# A nanobody against a MazG-like domain: design review

The surface this nanobody covers is mostly helical, a strip of charged and polar side chains interrupted by tyrosine and leucine. It belongs to an NTP pyrophosphohydrolase MazG-like domain-containing protein from Candidatus Woesearchaeota. All structures and effects described here are model predictions, untested at the bench.

Target sequence: MKHVFESLYELQKKNLQYSAWAKQTSLKQRVEELQSEVAEVMEEVENEQWDKFGDEMGDVFWDCLGVMAKAEQEGHFDSKKVLEHIYQKFTERKPYLLEERHADRDEEKELWHTVKAKQKERALNLR

Starting nanobody: QVQLQESGGGLVQAGGSLRLSCAASGNTDSILVFGWYRQAPGKEREFVAAIYLDGVTHYADSVKGRFTISRDNAKNTVYLQMNSLKPEDTAVYYCASDINTYWGQGTQVTVSS

Predicted complex (target, then binder):
């Protein structure tokens, strides 16, 4: 699994290097395509079309990586830093994952709100 | 691929201190979180402490105020300073990276009364 995730992102970077379509397609157009793929997934869920669901989720994930690769190429962010931030954000909010223990819904809600507030406070106190 | 190697375990009297180290090697440019876990005989592995790349820490309640986790990003090394040790801290201590993706072989800590 881990190797395939990395390989898919590297493939999207090669897409930007070698594909005319990928080079010519704007960031806005890429986001519009992602939006369309999500809508298709919603239709499949509503219609219980589970035979197509895996392929369409794969397409959504591919389009997400494509948007990230394009935005990084344009200098809007560093994808490694974005992913590192998201990983930390959610593992801090879900400490029971680090602890390898179960949490009930009340604890989940409490931790989410409490830690989110601490994260916002920490960000405001940057020097 | 990351390899983790713990050191610093041993025998110590209650109330004493030990400092554990864990050196990471291999593809270490993206270790987001180091963690320490411990397993006493006949018990399930339990979380001890974690430290993120930016220095944010998280501790199990049983060790707060007694243990301090730190990391040296230039050396790809994480440390666990264990003070005020209790017999209940006796366990094999394991280093882990990126929420249990990679594990060391463990180091024995024995606290005698």

Numbering runs sequentially along each chain and follows no antibody scheme. At the outset, the binder's CDR1 meets target Glu84 and Tyr87, while CDR2 reaches Gln88, Thr91, Glu92, Pro95, Glu99 and Arg122. CDR3 contacts target Lys2, Tyr87, Thr91, Leu98 and Glu100, and the framework lies against the stretch from Leu98 to Glu100. Each round changes the template, the best design up to that point, and is judged against it.

## 1. Y52H

When Y52H is introduced into the template, predicted binding weakens. In CDR2, Tyr52 rests against target Gln88, Thr91 and Glu92 and hydrogen-bonds to Thr91. The histidine variant has no reliable docked position, so its contacts cannot be read, but the smaller ring may be unable to combine that packing with the same reach. Tyrosine stays.

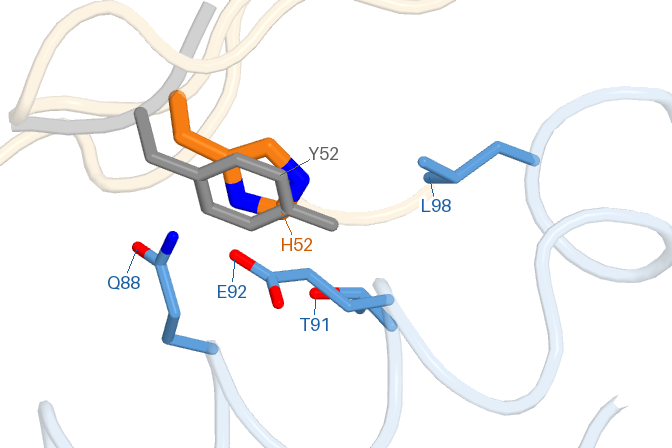
Y52H beside target Gln88, Thr91, Glu92 and Leu98, with the old side chain gray, the new one orange and the target's residues blue. The close-ups each come from a single predicted structure, whose polar contacts are dashed; the description keeps to bonds found in a majority of the models.

## 2. Y102I

Our calculations indicate that Y102I is roughly neutral toward complex formation. Tyr102 in CDR3 hydrogen-bonds to target Lys2, whereas isoleucine makes no lasting contact. The backbone hydrogen bond from binder Asp98 to target Tyr87 also disappears. Neither bond seems essential here, and the template is unchanged.

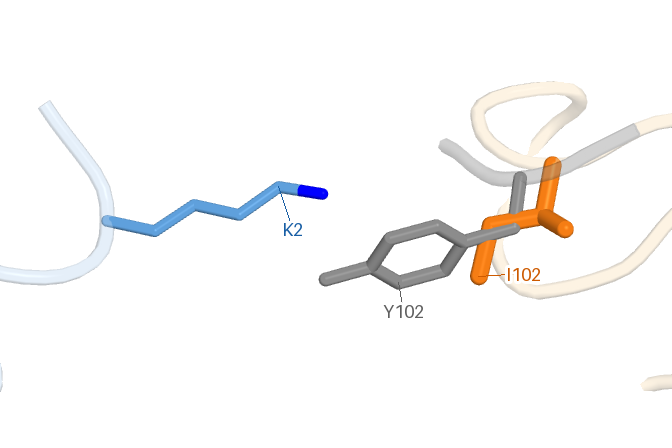
Y102I near target Lys2.

## 3. N100Y

Adding N100Y should make little difference to binding. Asn100 in CDR3 hydrogen-bonds to target Glu100. Tyrosine instead lies against that glutamate and bonds to the backbone of target Leu97 and Leu98. The two arrangements appear to be an even trade, and asparagine is retained.

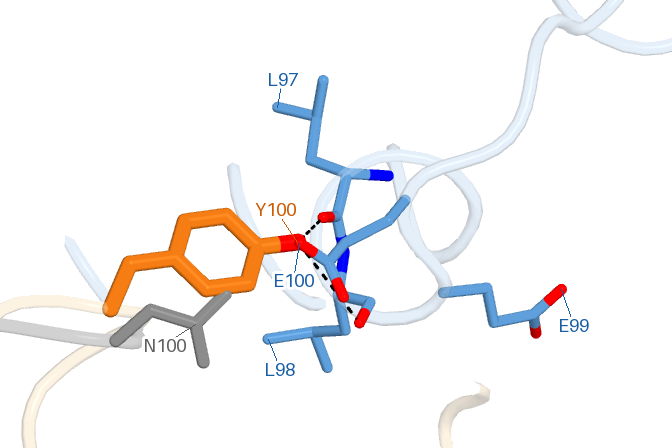
N100Y with target Leu97, Leu98, Glu99 and Glu100.

## 4. D29G

For D29G, the predicted outcome is essentially no change in affinity. Asp29 in CDR1 only grazes target Lys80, so glycine, which keeps no contact, gives up little. Binder Asp98 and Tyr102 lose their hydrogen bonds to target Tyr87 and Lys2, again without evident cost. The change is set aside.

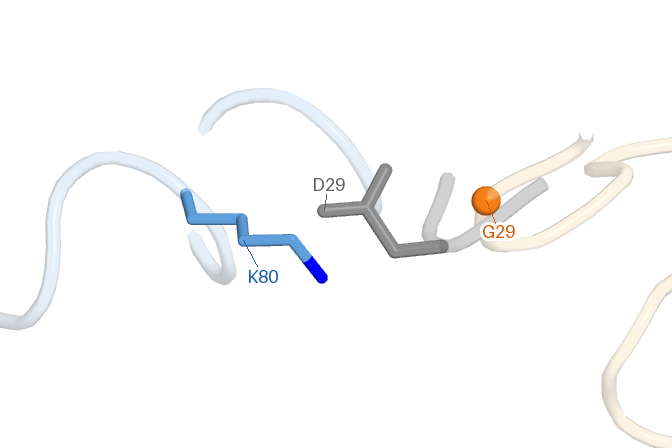
D29G near target Lys80.

## 5. D29Y and T101Q

Should D29Y and T101Q be made together, recognition of the target is expected to deteriorate. Binder Asp29 and Thr101, the latter in CDR3, merely brush target Lys80 and Lys2, respectively. With both enlarged, the nanobody has no dependable placement. The contacts do not explain the loss or say which change is responsible, and neither is kept.

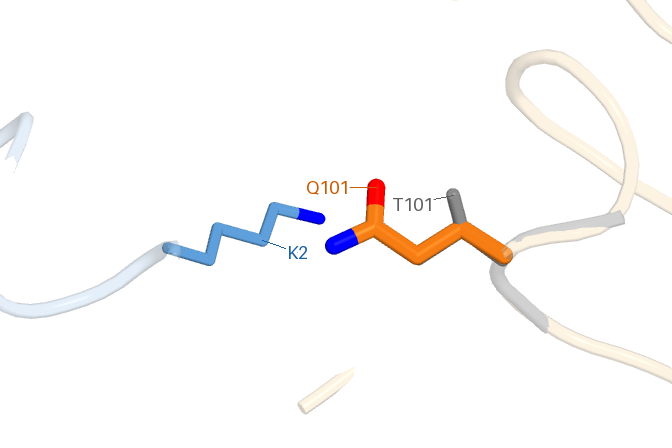
T101Q near target Lys2, with the variant laid onto the earlier design's pose.

## 6. V56I and I99V

When V56I and I99V enter the template, modelled binding is about the same. In CDR2, either side chain at position 56 leans on target Arg122. In CDR3, Ile99 contacts target Tyr87, Thr91 and Leu98; the shorter valine lets go of Thr91 but adds a backbone hydrogen bond to Tyr87. These aliphatic swaps seem tolerated as a pair, and are not carried forward.

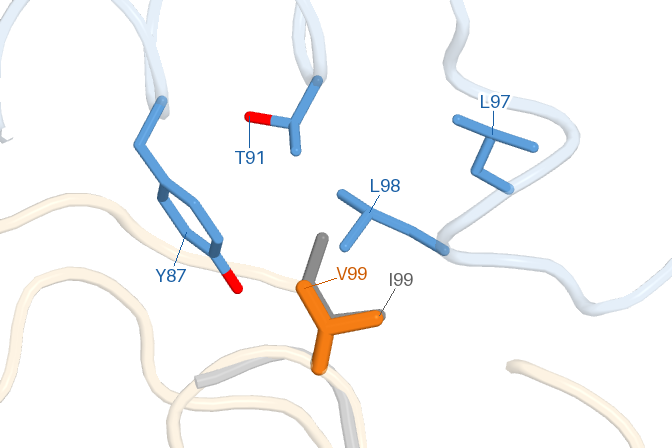
I99V among target Tyr87, Thr91, Leu97 and Leu98.

## 7. V33L

The calculations indicate that V33L favors complex formation. Val33 in CDR1 sits against target Tyr87. Leucine keeps that contact and extends to target Leu98, and the gain probably comes from burying more of this nonpolar patch. Binder Tyr102 loses its hydrogen bond to target Lys2 along the way. V33L joins the template.

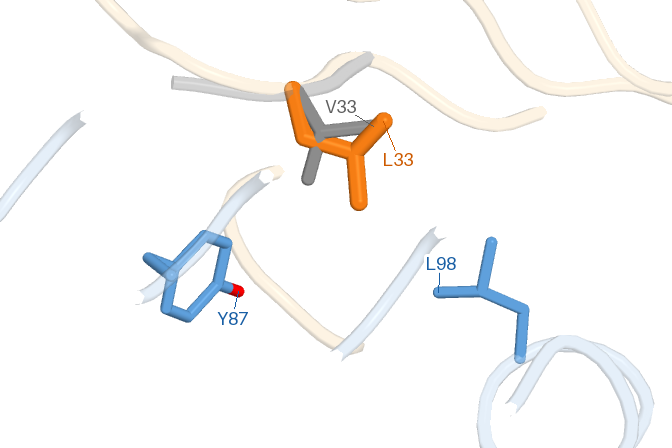
V33L with target Tyr87 and Leu98.

## 8. L33A and V56I

Adding L33A and V56I should make binding weaker. Binder Leu33 covers target Tyr87 and Leu98, and Val56 touches target Arg122, but the variant settles into no trustworthy pose. Alanine is the likelier cause, since its methyl group could hardly span the patch and V56I was part of a tolerated pair in round 6. This round does not separate them, and both are dropped.

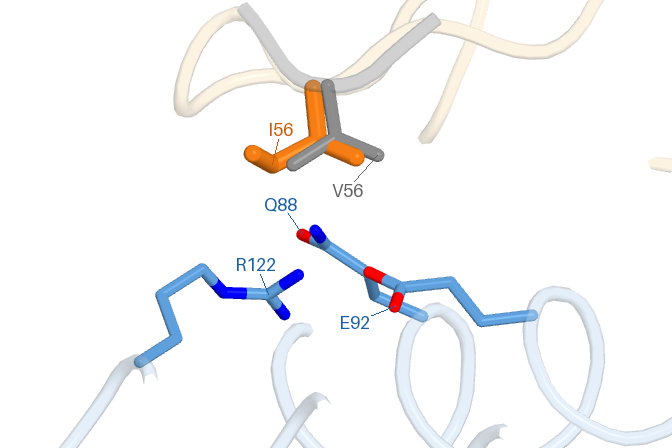
V56I near target Gln88, Glu92 and Arg122.

## 9. L53R and I99L

For L53R with I99L, the predicted outcome is a gain of affinity. Leu53 in CDR2 has no persistent partner, while arginine forms a salt bridge with target Glu84. At binder position 99, leucine preserves the packing and backbone hydrogen bond that isoleucine has with target Tyr87 in this template, and trades Thr91 for target Leu98. Either the charge pairing or the nonpolar fit could help, and their shares are unknown. Both enter the template.

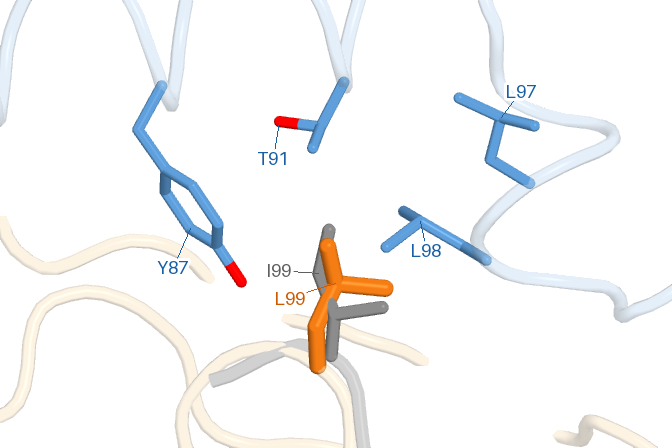
I99L among target Tyr87, Thr91, Leu97 and Leu98.

## 10. Y52Q and D98S

Should Y52Q and D98S be made, predicted recognition deteriorates sharply. Binder Gln52 gives up tyrosine's hydrogen bond to target Thr91, though it touches Thr91 and Glu92 and bonds to Gln88 and to the backbone of Gln88 and Glu92. In CDR3, Ser98 skims target Tyr87 just as aspartate does.

The surroundings shift too. Binder Leu32 gains a backbone bond to target Gln88, binder Asp54 merely touches that glutamine instead of bonding to it, binder Val56 leaves target Arg122, and binder His58 moves from target Pro95 to Leu98. New polar bonds may be a poor substitute for the tyrosine ring, although serine's part is unresolved. The template stands.

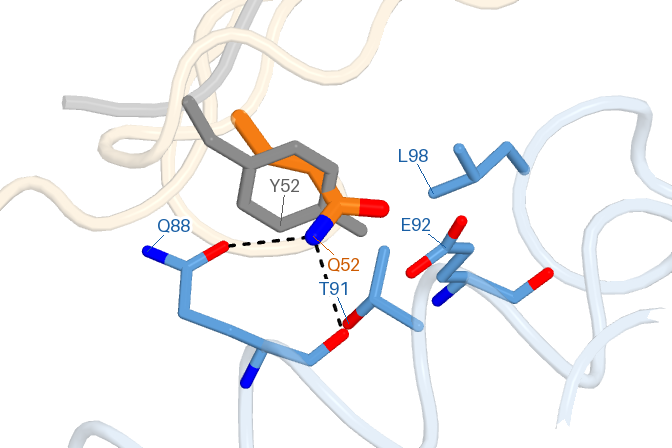
Y52Q with target Gln88, Thr91, Glu92 and Leu98.

## 11. T101D

When T101D is introduced, computed binding is left essentially unchanged. Binder Thr101 now rests on target Lys2, and aspartate turns that contact into a salt bridge, while binder Leu99 slips off target Leu98. The charge pair may be worth little against solvation, or the lost packing may cancel it. Threonine remains.

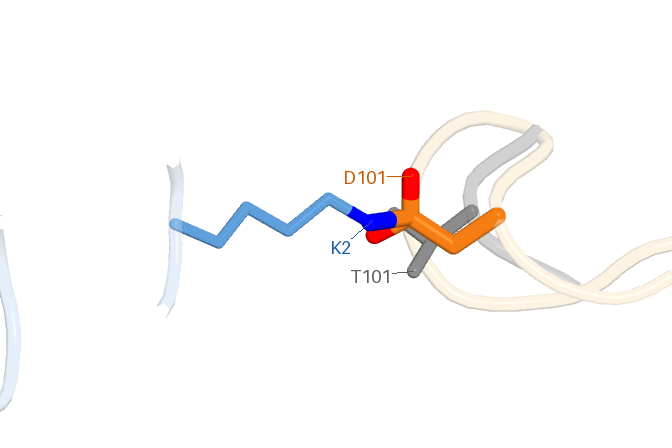
T101D beside target Lys2.

## 12. S30N

Our calculations find S30N about neutral toward complex formation. Ser30 in CDR1 hardly reaches target Lys80, whereas the longer asparagine lies against it. Binder His58 also gains packing with target Glu99. Extra contact with these flexible, charged side chains apparently adds little, and the change is not adopted.

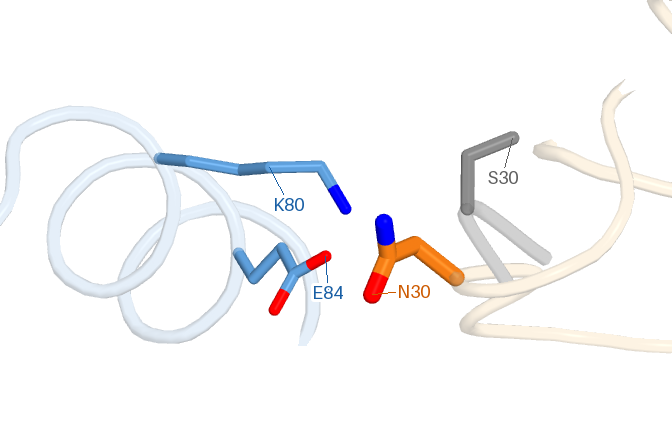
S30N near target Lys80 and Glu84.

## 13. V56I

Adding V56I alone should leave binding much as it is. Isoleucine meets target Arg122 just as valine does, and its extra carbon finds no new partner. This strengthens the inference that alanine caused the loss in round 8, although the template has since changed. Valine stays.

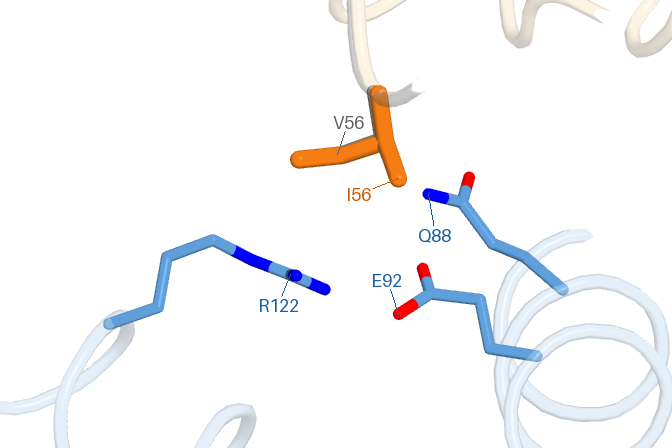
V56I with target Gln88, Glu92 and Arg122.

## 14. D98L

For D98L, the prediction is a gain of affinity. Binder Asp98 is by now only marginally in contact with target Tyr87, while leucine makes a backbone hydrogen bond to it. Elsewhere, binder Asp29 gains a salt bridge with target Lys80. Binder Leu99 loses its backbone bond to Tyr87 and its contact with target Leu98, and binder Asn100 releases target Glu100.

Because the new bond at position 98 uses the main chain, leucine probably acts indirectly, by reseating CDR3 or removing a charge beside the nonpolar patch. D98L joins the template.

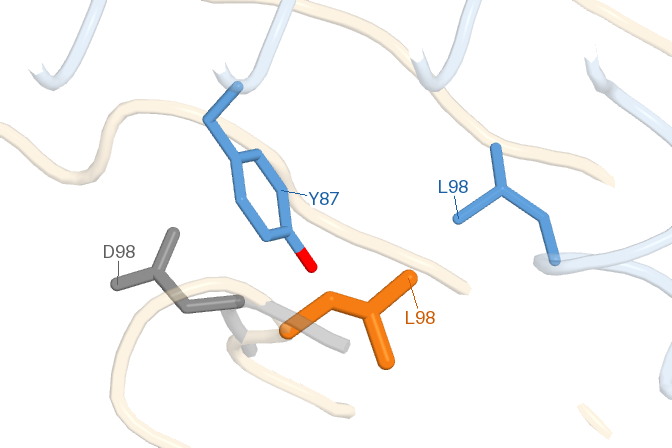
D98L near target Tyr87 and Leu98.

## 15. D29N and R53P

Should D29N and R53P be made, recognition is expected to deteriorate greatly. Binder Asn29 replaces the salt bridge to target Lys80 with a backbone hydrogen bond. Binder Pro53 abandons arginine's bridge to target Glu84 and only brushes Gln88. Binder Leu33 regains contact with target Tyr87, which is evidently not enough. Lost charge pairing is a plausible cause, and proline may also strain CDR2, but the changes cannot be separated. Neither is kept.

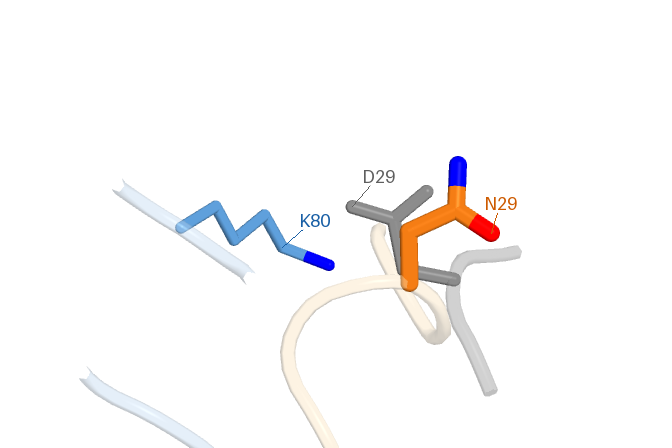
D29N beside target Lys80.

## 16. L98V

When L98V is made in the template, predicted binding weakens. The binder's Leu98 holds a backbone hydrogen bond to target Tyr87, while valine only skirts target Tyr87 and Leu98. Binder Tyr52 also loses a hydrogen bond to the backbone of target Glu92. Nonpolar character alone thus seems insufficient: valine is shorter and branches closer to the main chain, which may seat the loop differently. Leucine is retained.

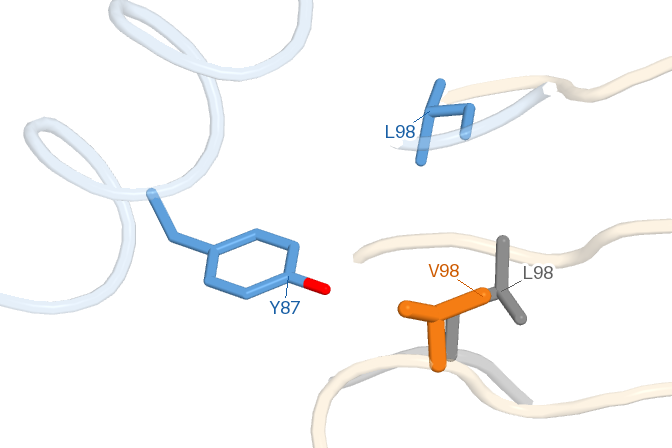
L98V near target Tyr87 and Leu98.

## 17. L33Q

The calculations indicate that L33Q disfavors complex formation. Binder Leu33 lies against target Leu98, and glutamine exchanges that for a hydrogen bond to target Tyr87. Binder Asp29 loses its bridge to target Lys80, binder Tyr52 its bond to the target Glu92 backbone, and binder Leu98 its backbone bond to Tyr87. Taken with valine and alanine, this suggests that the position needs both reach and a nonpolar tip. The template keeps leucine.

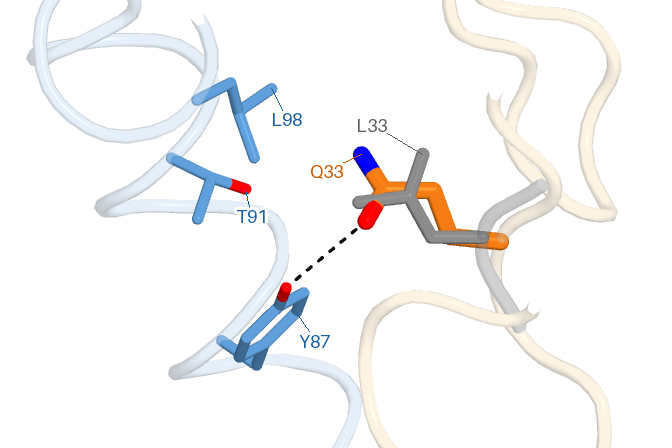
L33Q with target Tyr87, Thr91 and Leu98.

## 18. Y52L

Adding Y52L should make binding much weaker. Binder Tyr52 lies along target Gln88 and Glu92 and hydrogen-bonds to Thr91 and the Glu92 backbone. The leucine variant yields no convincing docked structure. Leucine offers neither a flat ring nor a hydroxyl, and the histidine and glutamine results are likewise consistent with a site that needs tyrosine's shape and polar reach together. Tyrosine stays.

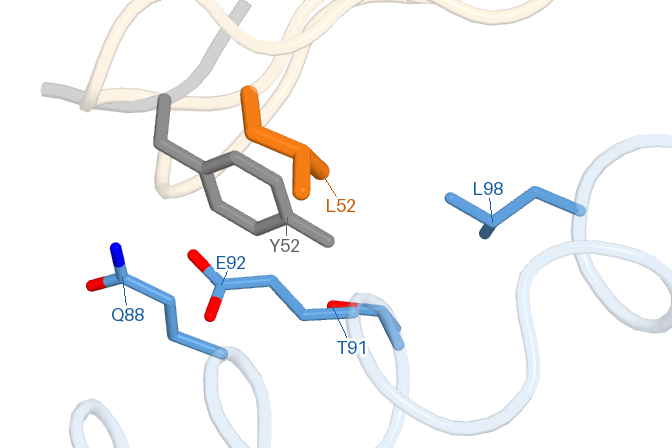
Y52L with target Gln88, Thr91, Glu92 and Leu98.

## The resulting design

The best design carries V33L, L53R, D98L and I99L. It is predicted to bind far better than the starting nanobody, though its modelled interface is only moderately certain.

Final sequence: QVQLQESGGGLVQAGGSLRLSCAASGNTDSILLFGWYRQAPGKEREFVAAIYRDGVTHYADSVKGRFTISRDNAKNTVYLQMNSLKPEDTAVYYCASLLNTYWGQGTQVTVSS

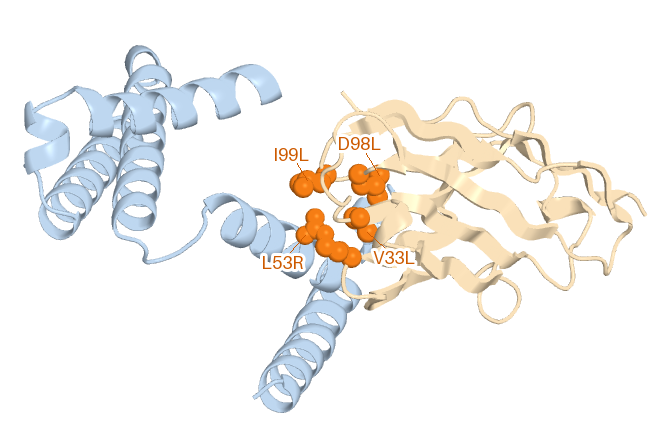
The whole final complex, with the target pale blue, the binder pale orange and the side chains that differ from the start shown as orange spheres.

## What this target wants

The predictions favor nonpolar cover for target Tyr87 and Leu98, supplied by leucines at binder positions 32, 33 and 99. The clearest evidence is at 33, where leucine outperforms both valine and glutamine. At binder position 98 they prefer leucine to aspartate or valine, apparently because it sets up a backbone bond to Tyr87.

Along target Gln88, Thr91 and Glu92, they favor tyrosine at binder position 52, as every variant replacing it fares worse. They also support complementary charges, with binder Arg53 facing target Glu84 and Asp29 facing target Lys80. Arginine is never tested alone, however, and Asp29 is dispensable before its bridge forms.

Other binder contacts are present at both start and finish but are never varied: Tyr37 and Phe47 at target Leu98, Arg45 at Glu100, His58 at Pro95 and Glu99, and Asp54 at Gln88. That aspartate also sits near the like charge of target Glu92. The single changes tried at binder positions 30, 56, 100, 101 and 102 make little predicted difference.

The predictions argue against shortening or adding polarity to the leucine at 33, shortening the one at 98, replacing Tyr52, or combining proline at 53 with loss of the charge at 29. A new hydrogen bond or salt bridge does not by itself improve predicted binding, particularly when nonpolar packing is given up for it.